Engineer: A tryptophan on one of the target's helices lies amid the aromatic and leucine side chains of this site. The target is a winged helix-turn-helix transcriptional regulator from Chitinophaga pinensis: MHHPILAKYSHKVILPQNTFRATLKLHNFMQLKNCTMDELFKGVADPVRREILALLRLQPLNVNQINEHFNEISRQAVSKHLQFLEESGWIKIYQAGRERYGYLNKAAFYAFKEWLDGYLQWGERSLENDHGVFVEEAAYKQGHH

The starting design is a 63-residue minibinder with two helices: QPEPEDDDALSREEAEKLLQKLWKAFQIIRRFQKAPDASPEDIREAMRELREILRLLRAFLRQ

Folding the sequences together gives this model.
Amino acid sequence: MHHPILAKYSHKVILPQNTFRATLKLHNFMQLKNCTMDELFKGVADPVRREILALLRLQPLNVNQINEHFNEISRQAVSKHLQFLEESGWIKIYQAGRERYGYLNKAAFYAFKEWLDGYLQWGERSLENDHGVFVEEAAYKQGHH
Amino acid sequence: QPEPEDDDALSREEAEKLLQKLWKAFQIIRRFQKAPDASPEDIREAMRELREILRLLRAFLRQ
């Protein structure tokens, strides 16, 4: 009795072995890269913090200036969001007089860019190799003697 | 005098949408961490999303 996947051996090279190999390589790559990005992830999970980052892209702002853009959150909540963004690495804070100003930490955005670049490069190579490697490996592994 | 307006800039709304997409990128990657059985087609779709995010991020950083 032939399994339907085996009966379609000419495309088996593309489907079963491709899927398992690509999945395994992507999983391992993602596990190695994620340990340093967890804090950045937490920082942008909140929609209020994302809006604050969009405001700070235009210019440095203090708590009062940021709070003017929000009708339903307190100045204390804005201050907590800024502290969270600083701790997660998305912004820096500096003192000017009695005011504390937040501004974007561009280094965090470049680190995220490099992290994305790594995943994209790995993905492109894995998909290219899937066509060649899985074709050859599937033939040998099936034991076509 | 310089023309800084729309050469390479994202509007405030485009910037917020990019930041939402950064969060989506993290979610995509975390999903693959939890369930590493993605097909090649799933990988291609994720890469298309991540490429778009990268393009927007470059525009965000030019300002």

Analyst: Every structure and binding outcome here is a prediction, and nothing is measured. Each mutant is compared with its parent, the best design so far.

Engineer: What happens when the binder has leucine in place of Gln33 and histidine in place of Leu50?

Analyst: Predicted affinity is lower. On helix 1, position 33 loses its hydrogen bond to target Asn34. On helix 2, His50 keeps target Leu116 but trades Leu120 for Tyr119. A polar ring may suit those leucines poorly, though either replacement could be responsible.

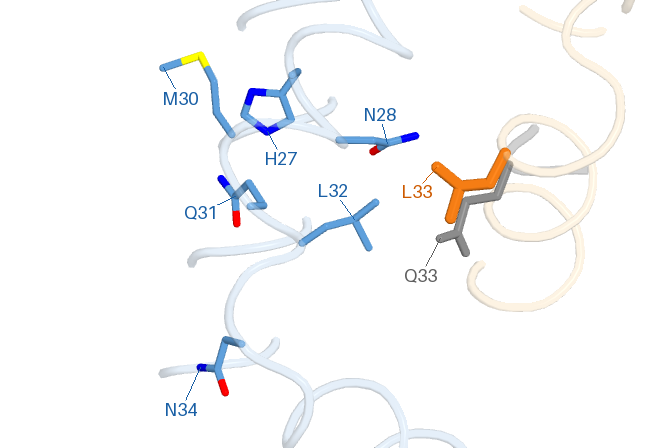
Leucine in place of Gln33 near target Met30 and Asn34, with the old side chain gray, the new one orange and target residues blue. Dashes in these pictures mark polar contacts in a single prediction; some don't hold up in repeat predictions, and the text doesn't count them.

Engineer: And glutamate in place of both Leu22 and Leu50?

Analyst: That mutant is predicted to bind far more weakly. The binder shifts, and Glu22 keeps target Phe112 but loses Trp90. Glu50 lies against target Leu116, Tyr119 and Leu120. Pressing two charges onto hydrophobic surface is probably costly.

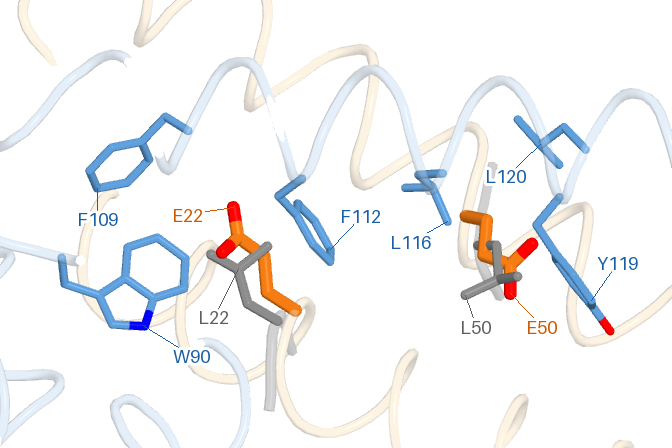
Glutamate in place of Leu22 and Leu50, near target Trp90, Phe112, Leu116 and Leu120.

Engineer: What about glutamine in place of Phe60 and tyrosine in place of Leu61?

Analyst: The pair is predicted to weaken binding. At the end of helix 2, Gln60 hydrogen-bonds to target Arg57 but lacks the phenylalanine's contacts with Leu104 and Phe109. Tyr61 loses target Tyr110. Reduced hydrophobic packing is a likely cause.

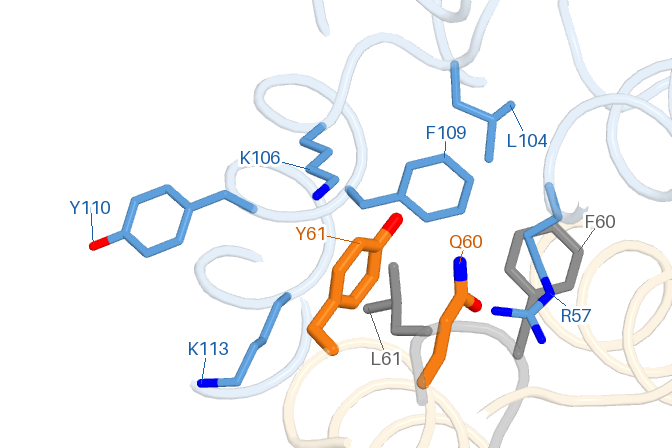
Glutamine in place of Phe60 and tyrosine in place of Leu61, near target Arg57, Leu104 and Phe109.

Engineer: Asparagine in place of both Leu50 and Gln63?

Analyst: It underperforms in silico. Terminal position 63 only grazes the target either way, so suspicion falls on Asn50. It still meets target Leu116 and Leu120, but an amide is presumably a poorer partner for them than leucine.

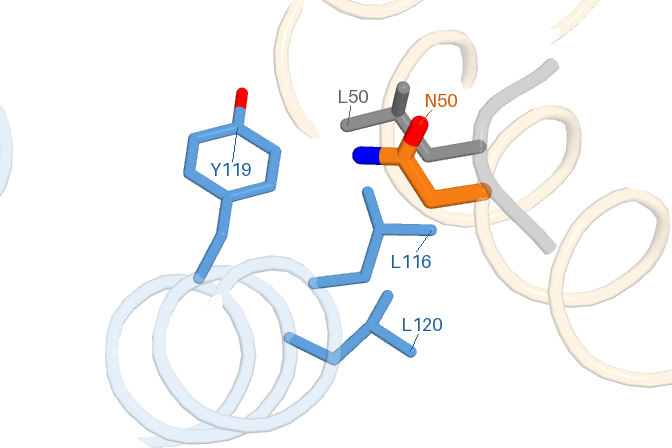
Asparagine in place of Leu50, near target Leu116, Tyr119 and Leu120.

Engineer: How about phenylalanine in place of Gln33 and arginine in place of Pro40?

Analyst: This mutant is predicted to bind more tightly and becomes the parent. Pro40, early in helix 2, hardly reaches the target. Arg40 forms a salt bridge with target Asp130 and hydrogen bonds to His131 and the Leu127 backbone. Phe33 exchanges the bond to target Asn34 for contact with Leu26. Either replacement, or both, may help.

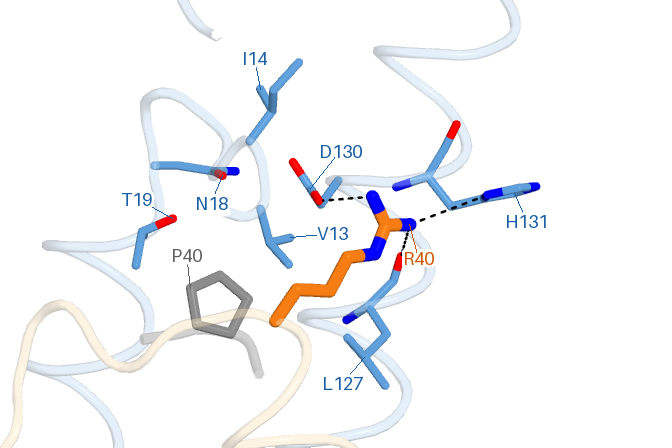
Arginine in place of Pro40, near target Leu127, Asp130 and His131.

Engineer: Tryptophan in place of Phe33, with glycine in place of Leu50?

Analyst: Together they are predicted to diminish binding. Trp33 reaches target Met30, Gly118, Tyr119 and Trp122, but Gly50 all but loses target Leu120. Glycine has no side chain and tends to destabilize helices, which may outweigh the larger ring's contacts.

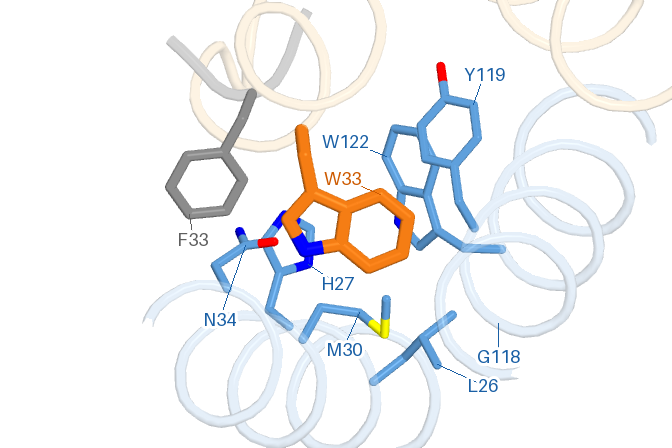
Tryptophan in place of Phe33, near target Met30, Tyr119 and Trp122.

Engineer: What about glutamate in place of Leu19 and tyrosine in place of Met47?

Analyst: Predicted affinity is much lower. Glu19, on helix 1, gains a salt bridge to target Arg57 but loses Arg50 and Phe109. Tyr47, on helix 2, trades target Glu124 for Leu127. The salt bridge may not repay the lost leucine packing, and tyrosine's bulk could also hurt.

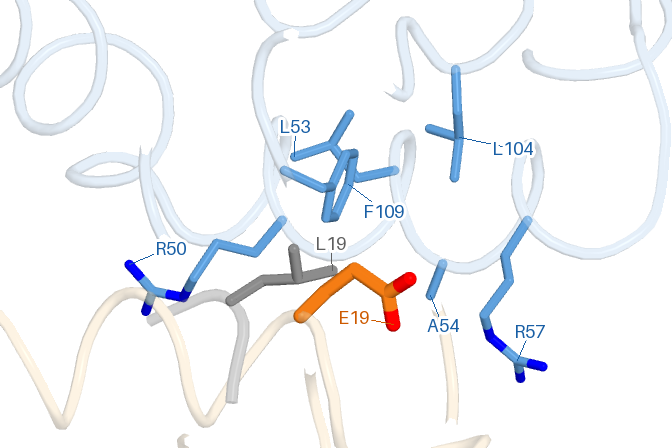
Glutamate in place of Leu19, near target Leu53, Arg57 and Phe109.

Engineer: Asparagine in place of Asp37 and valine in place of Leu54?

Analyst: Predicted binding is about the same, so the parent stays. Loop position 37 has no lasting target contact in either form. Val54 keeps target Lys113 and Leu116, and losing Leu120 appears tolerable.

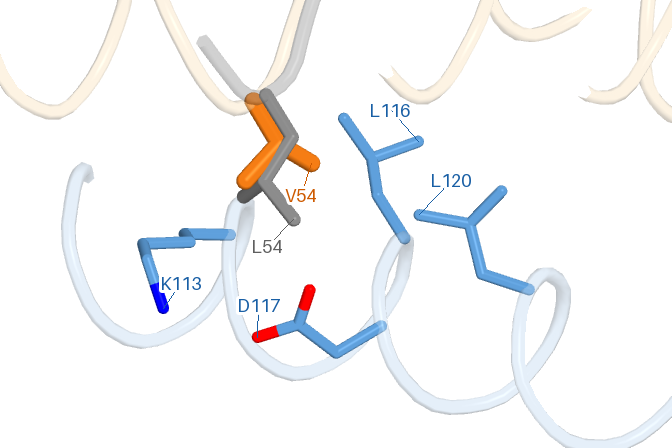
Valine in place of Leu54, near target Lys113, Leu116 and Leu120.

Engineer: And phenylalanine in place of Trp23, with glutamine in place of Phe26?

Analyst: The mutant outperforms its parent in silico, and both replacements carry forward. Phe23 covers target Phe41, Val44 and Ala45, as tryptophan does. Gln26 retains only target Phe41 from a broad hydrophobic patch, while binder Ala25 gains target Trp115. With so much packing lost, the contacts don't readily explain the gain.

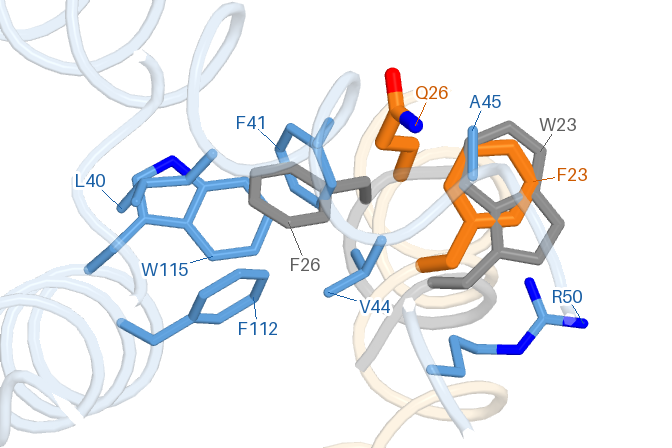
Phenylalanine in place of Trp23 and glutamine in place of Phe26, near target Phe41, Val44 and Trp115.

Engineer: Leucine in place of Gln26 and asparagine in place of Ile53?

Analyst: They are predicted to weaken binding sharply. Leu26 adds target Phe112 and Trp115, but binder Ala25 loses that tryptophan. Asn53 gives up a glancing contact with target Leu116. Asparagine might also unsettle helix 2, but the contacts alone don't account for so large a drop.

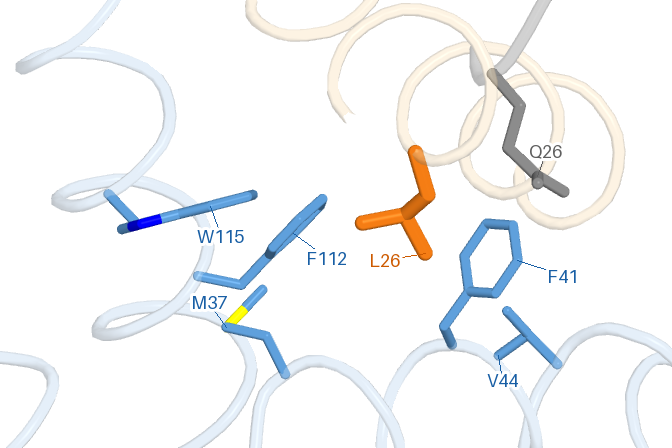
Leucine in place of Gln26, near target Phe41, Phe112 and Trp115.

Engineer: What about methionine in place of Gln26 and isoleucine in place of Arg44?

Analyst: This one is predicted to bind more weakly. Met26 still meets target Phe41, and Ile44 still meets target Leu127. Binder Ala25 again loses target Trp115, so glutamine at 26 may favor that contact, though neither replacement is isolated.

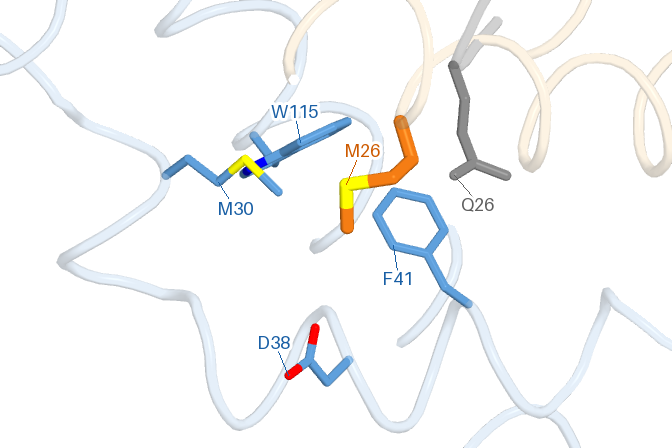
Methionine in place of Gln26, near target Phe41 and Trp115.

Engineer: Alanine in place of Leu22 and tryptophan in place of Phe23?

Analyst: Predicted affinity hardly moves, and neither is kept. Ala22 still touches target Phe112, and Trp23 covers the same patch as phenylalanine. That hints that the earlier gain owes more to Gln26, unless these two replacements offset each other.

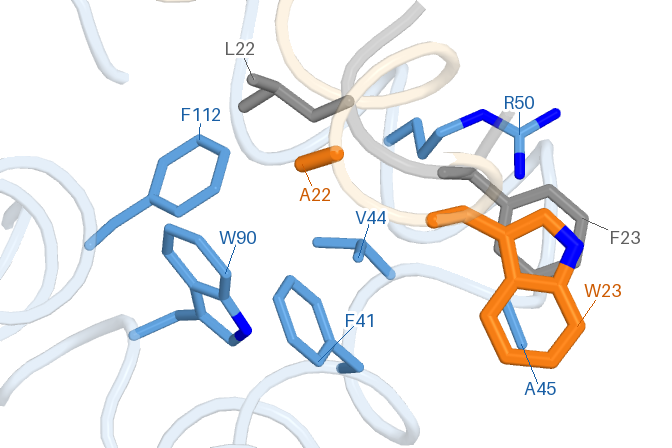
Alanine in place of Leu22 and tryptophan in place of Phe23, near target Phe41, Val44 and Phe112.

Engineer: How about leucine in place of Glu16 and glutamate in place of Gln20?

Analyst: The pair is predicted to boost binding, giving a new parent. Where Glu16 meets only target Arg50, Leu16 also lies against Glu51 and Ala54. Glu20 largely lets go of target Arg50, while binder Leu19 gains target Val44, Ala54 and Trp90. Closer seating of helix 1 is a plausible reason.

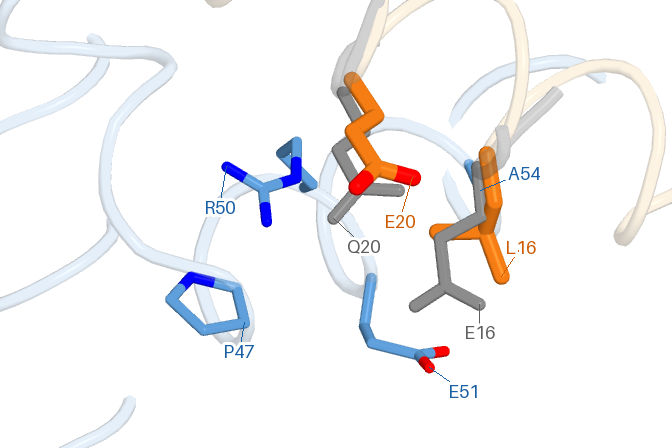
Leucine in place of Glu16 and glutamate in place of Gln20, near target Arg50, Glu51 and Ala54.

Engineer: Tyrosine in place of Arg12 and aspartate in place of Ala25?

Analyst: That underperforms by a wide margin in silico. Tyr12 hydrogen-bonds to target Glu51 and His69 but cannot keep arginine's salt bridge with Glu51. Asp25 loses target Trp115. Both the missing charge pair and a carboxylate where a methyl group meets an aromatic ring could contribute.

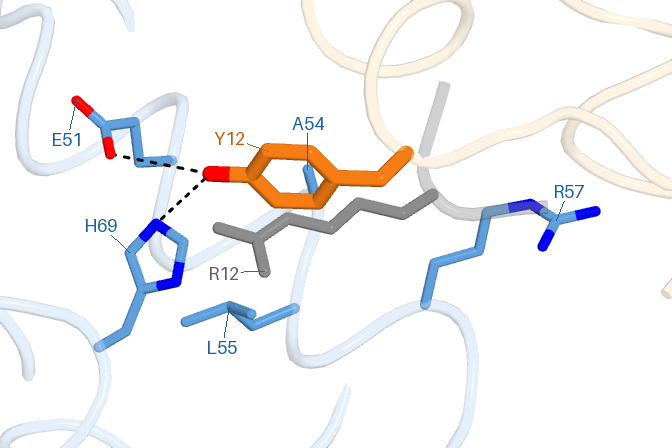
Tyrosine in place of Arg12, near target Glu51, Leu55 and His69.

Engineer: And valine in place of Ile29, with leucine in place of Met47?

Analyst: The mutant roughly matches the parent in silico and is set aside. Val29 keeps target Trp115 and Tyr119, and Leu47 keeps target Leu120, Gly123 and Glu124. Both positions seem to accept a similar aliphatic side chain.

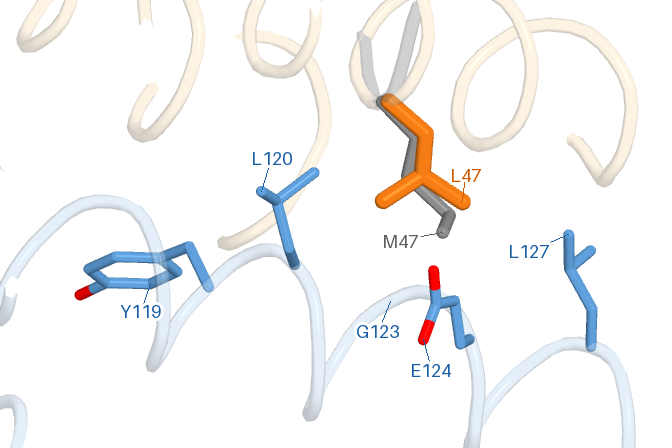
Leucine in place of Met47, near target Leu120, Gly123 and Glu124, with the parent overlaid on the new pose.

Engineer: Serine in place of Leu10 and histidine in place of Arg44?

Analyst: Predicted affinity is essentially unchanged, so the parent remains. Loop position 10 loses its backbone hydrogen bond to target Arg57, while His44 keeps target Leu127. Neither original side chain looks essential, though new contacts elsewhere may compensate.

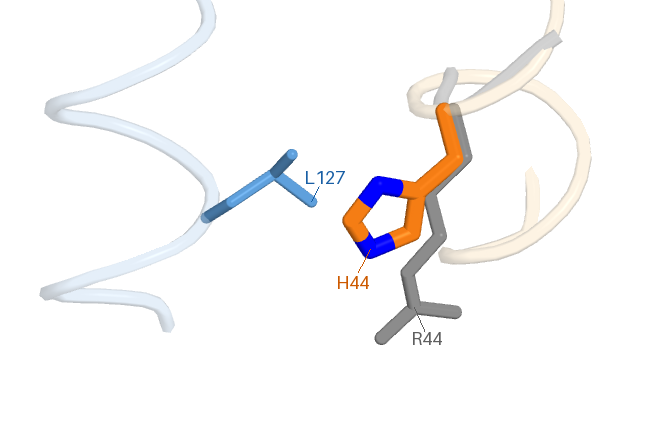
Histidine in place of Arg44, near target Leu127, with the parent overlaid on the new pose.

Engineer: What about tyrosine in place of Leu22 and tryptophan in place of Arg40?

Analyst: They are predicted to diminish binding greatly. Trp40 rests on target Ser126 and Leu127, without arginine's salt bridge to Asp130 or its hydrogen bond to the backbone. Tyr22 adds target Trp90 and Phe109, and the binder shifts. Lost polar anchoring, crowding at 22, or both may be responsible.

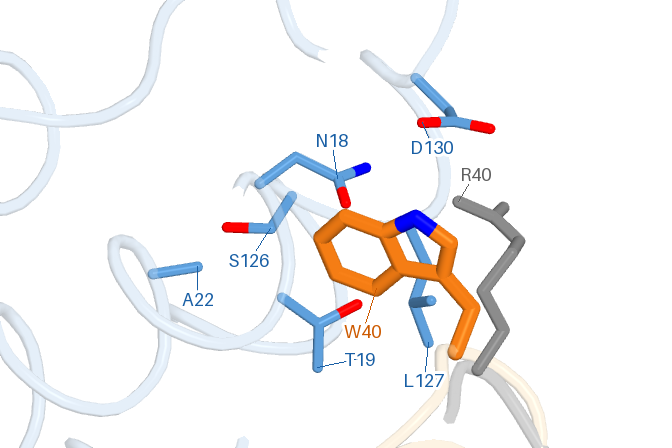
Tryptophan in place of Arg40, near target Ser126, Leu127 and Asp130, with the parent overlaid on the new pose.

Engineer: Which design comes out best?

Analyst: The one carrying Leu16, Glu20, Phe23, Gln26, Phe33 and Arg40. Its interface is modelled with confidence, and it is predicted to bind far more tightly than the start: QPEPEDDDALSREEALKLLEKLFKAQQIIRRFFKAPDASREDIREAMRELREILRLLRAFLRQ

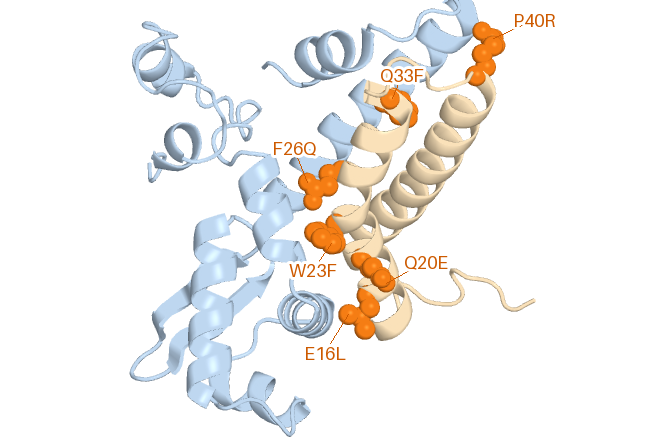
The final complex, with the target pale blue, the binder pale orange and side chains that differ from the start as orange spheres.

Engineer: So what does this target want from a binder?

Analyst: The predictions favor a hydrophobic face with charge pairs at its edges. On helix 1, Leu16 and Leu19 cover the target around Arg50 and Ala54, and an aromatic ring at 23 meets target Val44 and Ala45. Small Ala25 and aliphatic Ile29 meet target Trp115, while Phe33 lies against target Tyr119 and Trp122. At binder position 26, designs with glutamine fare better than those with hydrophobic residues.

Helix 2 does best with aliphatic side chains at 47, 50, 54, 57 and 61, plus Phe60, along the target helix bearing Phe109, Leu116 and Leu120. Binder Arg12, Arg40 and Arg51 pair with target Glu51, Asp130 and Glu124, respectively.

Because the replacements come in pairs, advice on single positions is an inference. Still, the predictions argue against polar residues or glycine at binder position 50, acids at 19, 22 or 25, aromatic rings in place of Arg12 or Arg40, and amides at 53 or 60.